# Mutating a nanobody against an ArdA antirestriction protein

The target was an ArdA family antirestriction protein from Enterobacteriaceae, possibly a single domain of it.

Target sequence: MHTVTTPAVYVGTYHKYNCGSLAGQWLDVTDFDDEAEFYAACRALHADEAEPELMFQDNEGFPSDMASECHINWAFVEAFKSAEENHQAVVGGLYRRLRF

Starting nanobody, numbered sequentially along the chain: QVQLVESGGGLVQPGGSLRLSCAASGITGSIRIMGWYRQAPGKQRELVARSSSSGNTYYADSVKGRFTISRDNDKSTVYLQMNSLKPEDTAVYYCNIAERYAGSEYLDESWGQGTQVTVSS

In silico complex, binder last:
């Protein structure tokens, strides 16, 4: 298997998390043109809340400390997008060499 | 079919300790989140502790400092160490896991049948 895991977060809210709810959705962060578009999509997922406080209940495809429950290192996301455009699948493992 | 088998429940005096275990089998996705819930008679099920693969850990305020969740990913097993038990901890404790199947936008939850914990003075 030569695939690299695409950075993704499971988007919830602190309210749902504190109530024990896993209501939410996985979003691939590289699908968005910029950080503002990504957060807009996250808020749209939780439109049932008037002022959702977003909480990333899980993540995958990020190096340590590039994502947390409330933060995504957007520089890493942009670096990943650049590596994907440079035929990431052929170079397998390229993103592991990115230092942030 | 995912199957969750809880063990370690029982009767204990106040101040005592118990260790709950939950072994998962039939897993075909990626286990992302593992947790423990409890339900006392006449009450709603409440989240007790949760652990995600990304390292997030949650404890209900009522159990912080007394309970510790841990996981053994190689054995697909989650544990709950319960110390300094109080009568208020009496409940049926349920194991919960959430899987992500490849390509899924969601988490798929599975639940155990529950194990009784009784703290009696």
């Amino acid at each position: 298997m030569h695939t690299v895991t695409t950075p993704a977060v499971y988007v919830g809210t602190y309210h749902k998390y504190n109530c024990g709810s896993l209501a939410g959705q996985w979003l691939d962060v590289t699908d968005f043109d910029d950080e503002a578009e990504f957060y807009a999509a996250c808020r749209a997922l939780h439109a049932d809340e008037a002022e959702p406080e977003l909480m990333f209940q899980d993540n995958e495809g990020f190096p340590s400390d590039m994502a947390s429950e409330c933060h995504i290192n957007w520089a890493f996301v942009e670096a990943f997008k650049s590596a994907e455009e440079n035929h990431q699948a052929v170079v397998g493992g390229l993103y592991r060499r990115l230092r942030f | 079919q995912v199957q969750l088998v809880e063990s370690g429940g029982g009767l204990v005096q106040p101040g005592g300790s118990l260790r709950l275990s939950c072994a998962a089998s039939g897993i075909t996705g990626s286990i992302r989140i593992m947790g423990w819930y409890r339900q006392a008679p006449g009450k709603q099920r409440e989240l007790v502790a949760r652990s995600s693969s990304s390292g997030n850990t949650y404890y209900a305020d009522s159990v912080k400092g007394r309970f510790t969740i841990s996981r053994d990913n190689d054995k697909s097993t989650v544990y709950l160490q319960m110390n300094s038990l109080k009568p208020e901890d009496t409940a049926v404790y349920y194991c919960n896991i959430a899987e992500r199947y490849a390509g899924s936008e969601y988490l798929d939850e599975s639940w155990g049948q529950g194990t009784q914990v009784t703290v009696s003075s």

All structures and effects on binding described here were computed, and none was measured.

## CDR2 and the CDR3 edge

The S52R mutant was predicted to bind worse than the parent sequence. In CDR2, Ser52 had rested against the target's Asp58, whereas arginine reached the target's Tyr17 and formed a salt bridge with Glu69. However, the binder's Ser54 lost its hydrogen bonds to Asp58, and Arg50 lost its bond to the target's Gln57. These losses may have outweighed the new charge pair.

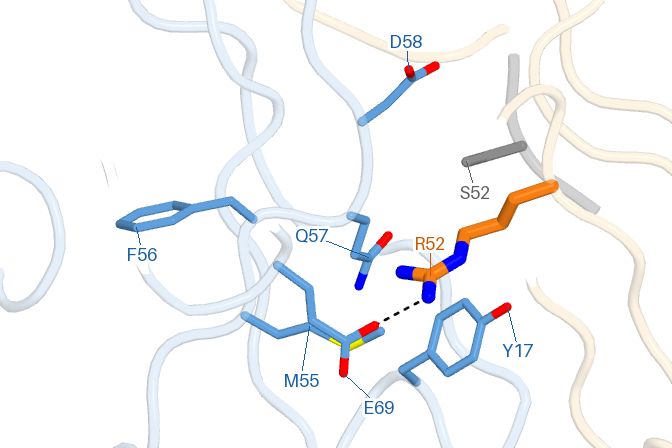
S52R near target Tyr17, Asp58 and Glu69, with the old side chain in gray, the new one in orange and target residues in blue. The close-ups each come from a single predicted structure, whose polar contacts are dashed; the text goes by what most predictions agree on, which may be fewer bonds.

Y106M, in CDR3, left predicted binding about the same. Tyrosine and methionine both only grazed the target's Tyr10, Gly24, Gln25 and Trp26, so the ring apparently contributed little. The parent sequence was kept.

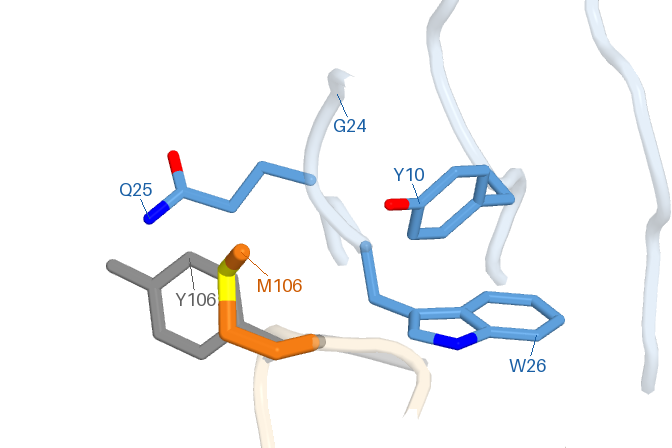
Y106M beside target Tyr10, Gly24, Gln25 and Trp26.

With N56S and E109Q together, the nanobody was predicted to bind worse. In CDR2, the shorter Ser56 gave up asparagine's hydrogen bond to the backbone of target Phe56. In CDR3, Gln109 stayed against target Leu22 and added backbone hydrogen bonds to Gly20 and Leu22, but the binder's Tyr37 and Arg50 lost theirs to Gly20. Either mutation could have been responsible.

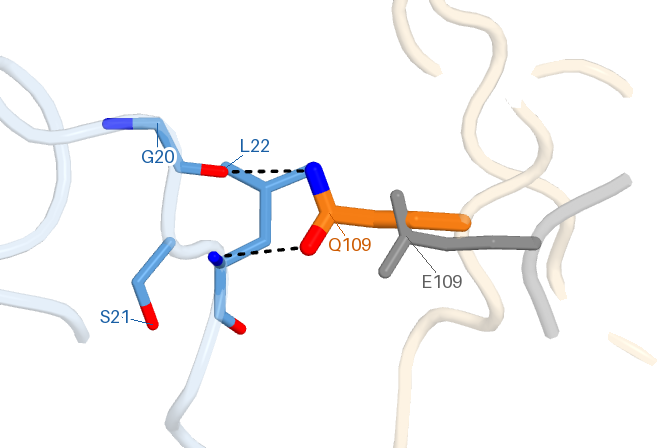
E109Q beside target Gly20, Ser21 and Leu22.

S52D was also predicted to bind worse. Aspartate left the target's Asp58 and only brushed Gln57. The binder's Ser53 picked up a hydrogen bond to Asp58, but Ser54 lost its hold there. A carboxylate near this acidic residue probably unsettled the loop.

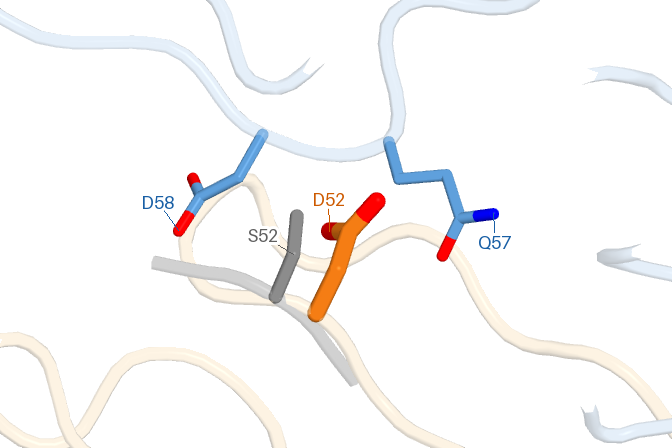
S52D near target Gln57 and Asp58.

## CDR1 and its neighbouring loops

The I33F mutant was predicted to bind better and became the parent sequence. Ile33, in CDR1, had touched only the target's Asp58, while the larger phenylalanine also reached Leu22 and Gln57. The binder's Leu107 now met Leu22 too, suggesting a better-filled hydrophobic patch. That seemed to outweigh a loosening of CDR2, where Ser52 lost contact with Asp58 and both Arg50 and Ser54 gave up hydrogen bonding.

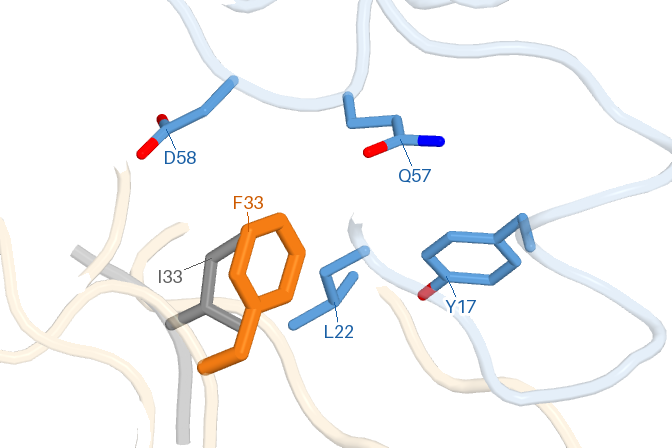
I33F among target Tyr17, Leu22, Gln57 and Asp58.

Combining R100Y and E105L in CDR3 gave a mutant predicted to bind worse. Tyr100 lay against the target's Trp26 and Glu60 but could not replace arginine's salt bridge to Glu60. Leu105 kept the backbone pairing with Trp26 and lost glutamate's hydrogen bond to target Gln25. The binder's Arg32 also lost contacts with target Asn59 and Glu60. The missing salt bridge was a plausible cause, though neither mutation was tested alone.

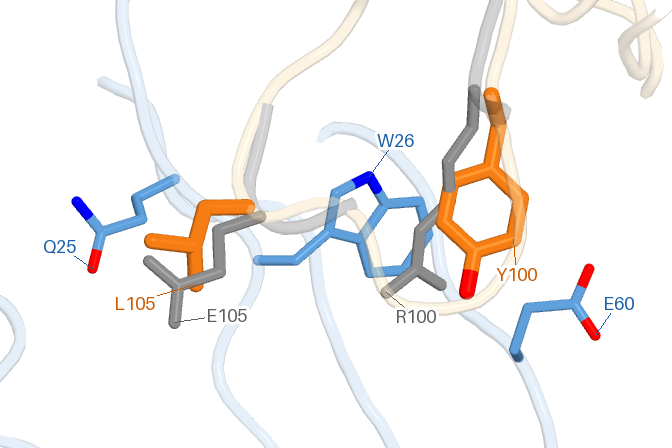
R100Y and E105L with target Gln25, Trp26 and Glu60.

S52R, now made alongside Phe33, was predicted to bind better and was carried forward. Ser52 no longer had a stable partner in this parent sequence. Arginine again bridged to the target's Glu69, and the binder's Arg100 settled against Glu60. With CDR2 already loosened from Asp58, the salt bridge probably came at less cost than before, so the mutation's value depended on its neighbours.

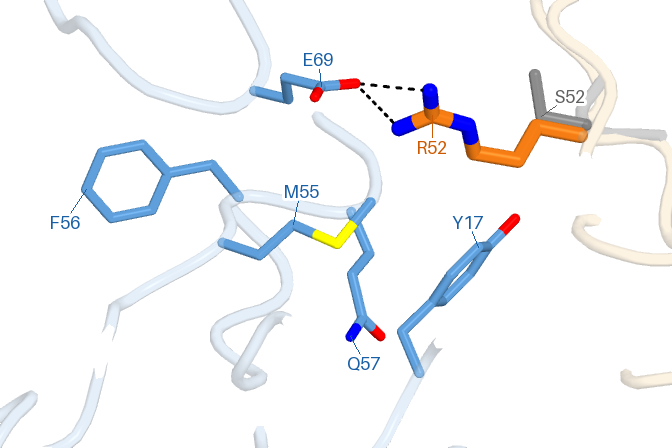
S52R near target Tyr17, Gln57 and Glu69.

## Around the target's Leu22

E109Q on its own was predicted to bind far worse, and the complex could not be modelled reliably. Glu109 had simply leaned on the target's Leu22, a contact that did not explain why removing its charge mattered so much.

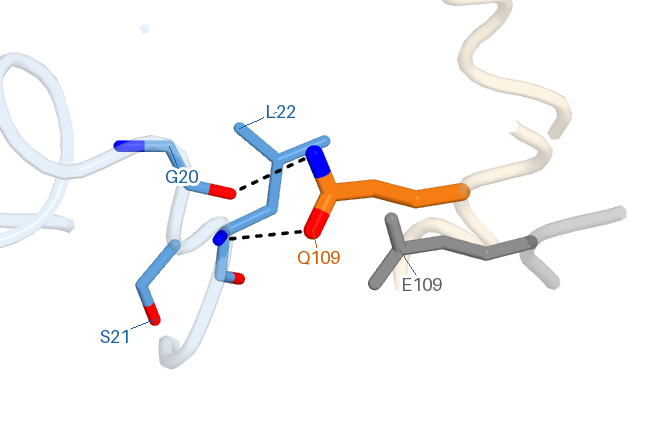
E109Q near target Gly20, Ser21 and Leu22.

The double mutant F33I and E105P was predicted to bind far worse, with no dependable binding mode. It removed the ring lying against the target's Tyr17, Leu22 and Gln57, along with the glutamate that hydrogen-bonded to Gln25. This mutant alone could not separate the two effects.

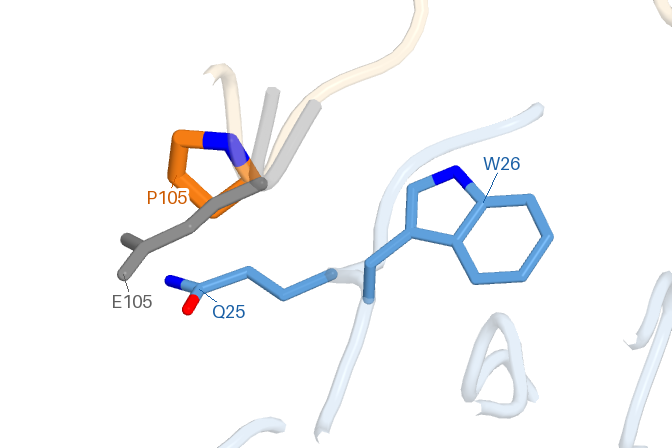
E105P beside target Gln25 and Trp26.

For R50L, in CDR2, the prediction was far worse binding and an uncertain placement on the target. Arg50 had stretched along the target's Tyr17 and Leu22 and hydrogen-bonded to the Gly20 backbone. Leucine offered a hydrophobic surface but presumably lacked the necessary reach and hydrogen-bond donors.

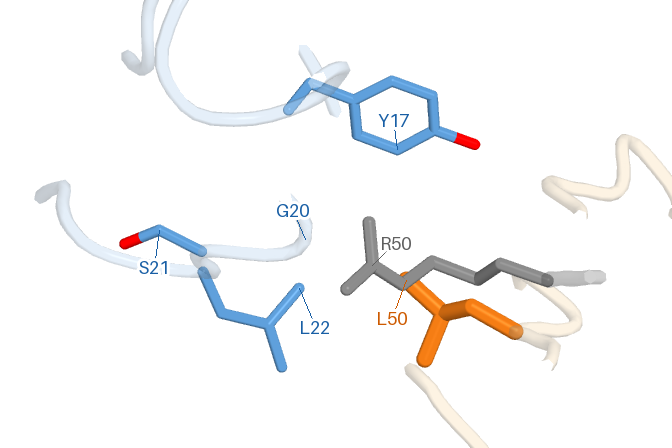
R50L near target Tyr17, Gly20 and Leu22.

## The Trp26 and Asp58 region

Although it preserved the charge, R100K was predicted to bind far worse and yielded no trustworthy complex. Arg100 had both lain against the target's Trp26 and paired with Glu60. Its flat guanidinium group may have suited that double role better than lysine's small amine.

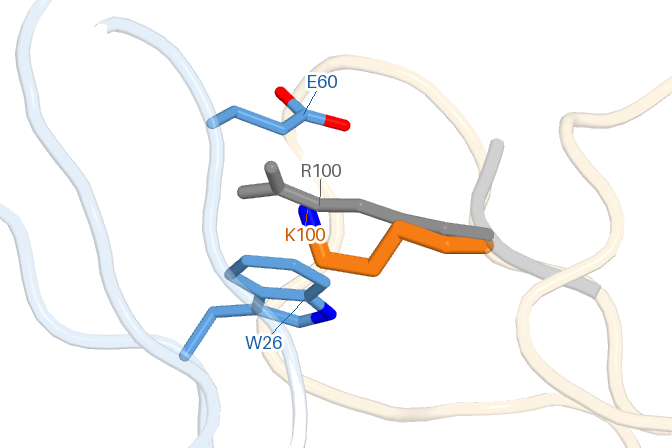
R100K laid onto the earlier design's pose, with target Trp26 and Glu60.

R32Y, in CDR1, was likewise predicted to bind far worse, leaving the binding mode unresolved. Arg32 had formed salt bridges with the target's Asp58 and Glu60, hydrogen-bonded to the Asn59 backbone and touched Trp26. A neutral ring was probably a poor match for this acidic patch.

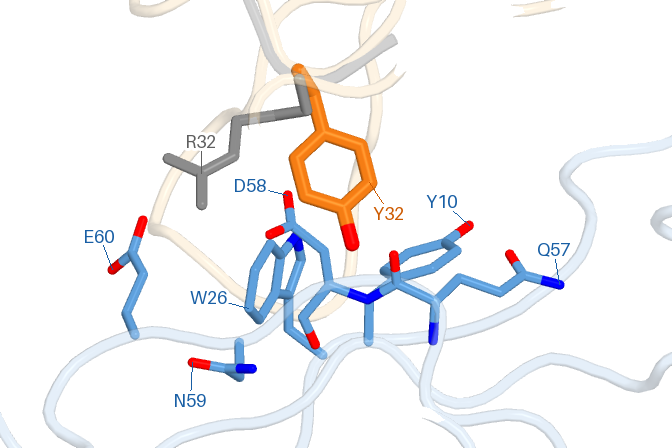
R32Y laid onto the earlier design's pose, with target Trp26, Asp58, Asn59 and Glu60.

The F33L mutant was predicted to bind far worse and could not be placed with confidence. Leucine, like the original isoleucine, was hydrophobic but smaller than phenylalanine. Spanning the target's Tyr17, Leu22 and Gln57 appeared to take a broad ring.

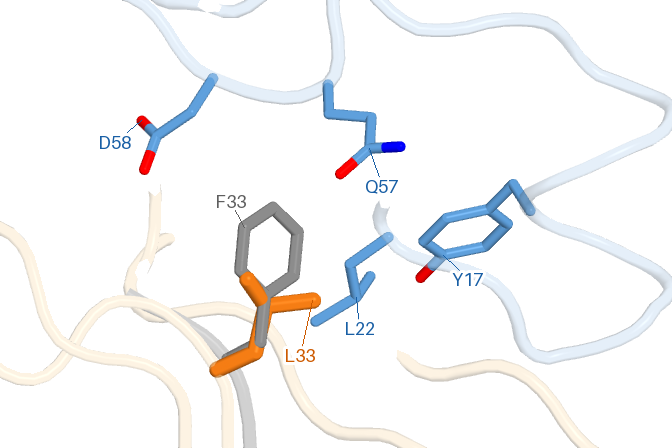
F33L among target Tyr17, Leu22, Gln57 and Asp58.

## The CDR2 and CDR3 turns

S54K and E105P together were predicted to bind better, and both entered the parent sequence. Ser54 had by then no lasting target contact, whereas lysine hydrogen-bonded to the side chain and backbone of the target's Asn59. Pro105 gave up glutamate's contacts with Gln25 but kept the backbone pairing with Trp26, which proline can do through its carbonyl. The gain could not be assigned to either mutation. Proline was tolerated here, however, which pointed to F33I as the likelier problem in the earlier pair.

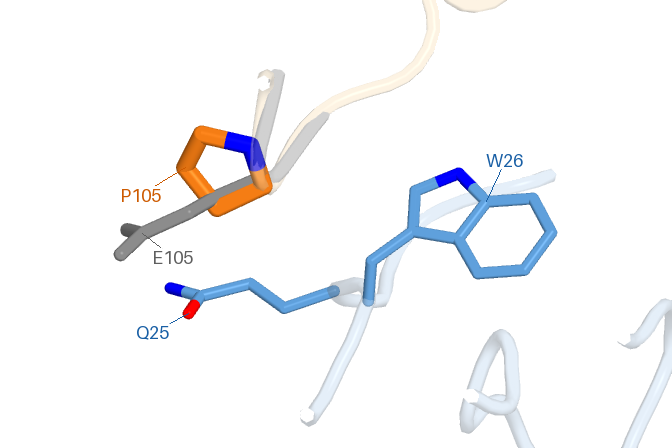
E105P next to target Gln25 and Trp26.

Predicted binding was essentially unchanged by S104A, and the parent sequence stayed. At this CDR3 position, serine and alanine both made only glancing contact with the target's Trp26, so the hydroxyl seemed dispensable. The binder's Pro105 moved against Gln25, while Arg32 fitted less closely to Asp58.

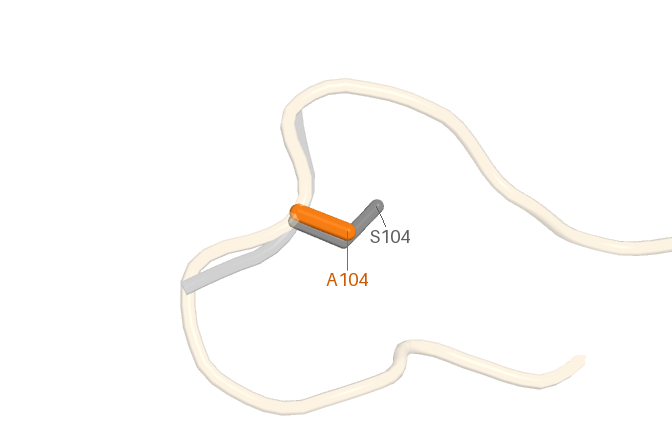
S104A, with no target residue close enough to be drawn.

## Arginines facing the target

A mutant carrying R50E and R100K was predicted to bind far worse, with no credible docked arrangement. Glutamate could not donate Arg50's hydrogen bond to the target's Gly20 backbone, and lysine again replaced the arginine serving Trp26 and Glu60. R100K had been very costly alone, so the share due to R50E remained unknown.

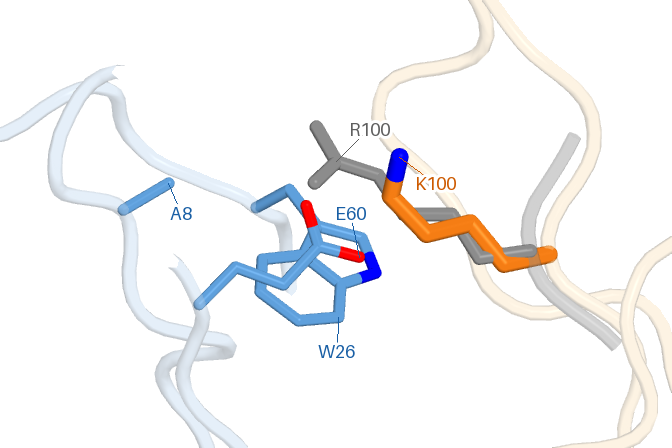
R100K near target Ala8, Trp26 and Glu60.

R32L was predicted to bind far worse. Leucine still touched the target's Trp26 and Asp58, but the salt bridges to Asp58 and Glu60 and the hydrogen bond to Asn59 disappeared. The binder's Phe33 also drew away from Asp58. Together with R32Y, this suggested that nonpolar contact could not replace arginine's charge and hydrogen bonding.

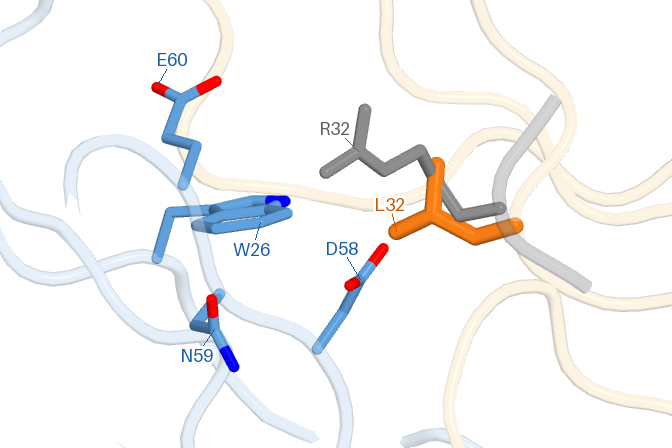
R32L with target Trp26, Asp58, Asn59 and Glu60.

## The flanks of CDR2

The pairing of S53D with A98M was predicted to bind worse. Ser53 had only skimmed the target's Asp58, and aspartate put a like charge close to it. In CDR3, Met98 pressed against target Leu22, which alanine had hardly reached. The binder's Arg32 and Tyr37 lost close contact with Asp58 and Gly20, respectively. Repulsion would fit the S52D result, but crowding by methionine was not excluded.

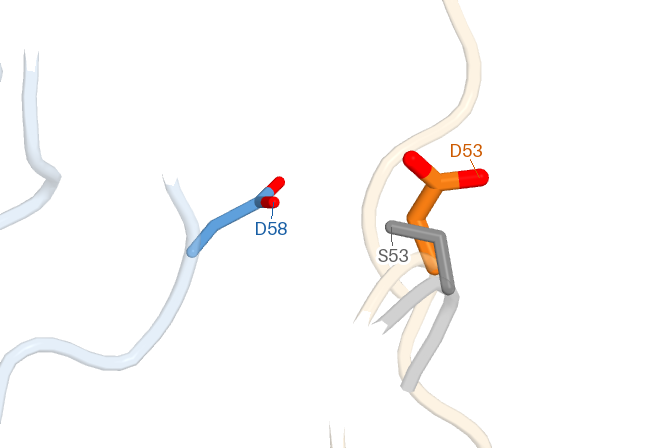
S53D beside target Asp58.

Y58D was predicted to bind far worse, and no reliable complex emerged. The binder's Tyr58 had rested on the target's Tyr17 and hydrogen-bonded to the Asn18 backbone. Aspartate probably lacked the surface and length to do either, and it added negative charge against an acidic target.

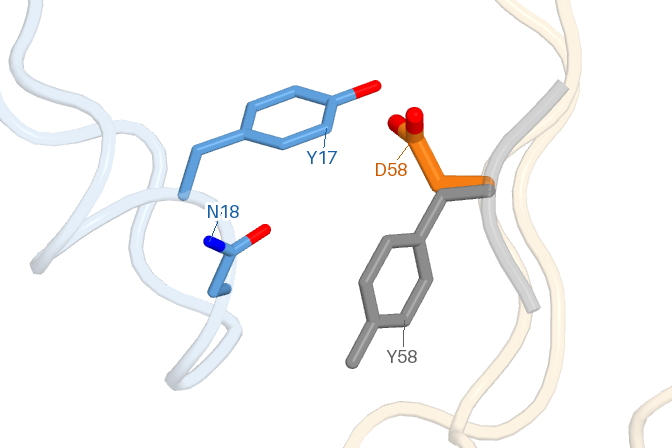
Y58D laid onto the earlier design's pose, with target Tyr17 and Asn18.

## What the target wanted from a binder

The best design carried I33F, S52R, S54K and E105P. It was predicted to bind far better than the starting nanobody, with a confidently modelled interface.

Final sequence: QVQLVESGGGLVQPGGSLRLSCAASGITGSIRFMGWYRQAPGKQRELVARSRSKGNTYYADSVKGRFTISRDNDKSTVYLQMNSLKPEDTAVYYCNIAERYAGSPYLDESWGQGTQVTVSS

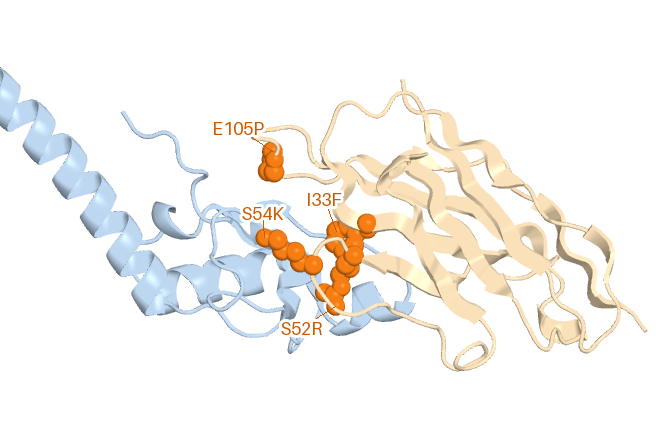
The final complex, with the target in pale blue, the binder in pale orange and side chains that differ from the start as orange spheres.

The predictions favored arginines facing the target's acidic residues: the binder's Arg32 at Asp58 and Glu60, Arg100 at Glu60 and Trp26, and, once Phe33 was present, Arg52 at Glu69. Around the target's Tyr17, Gly20 and Leu22, they favored aromatic rings at binder positions 33 and 58, a long hydrogen-bond donor in Arg50, and retention of Glu109. Framework Tyr37 and Leu47, with Leu107 in CDR3, also lined this patch, though they were never mutated. Lys54 at the target's Asn59 and Pro105 at the Trp26 backbone were favored as a pair, while positions 104 and 106 tolerated the substitutions tried.

The predictions argued against shrinking the rings at 33 or 58, replacing the arginines at 32, 50 or 100 (even with lysine at 100), neutralizing Glu109, and placing acidic side chains in CDR2 near the target's Asp58.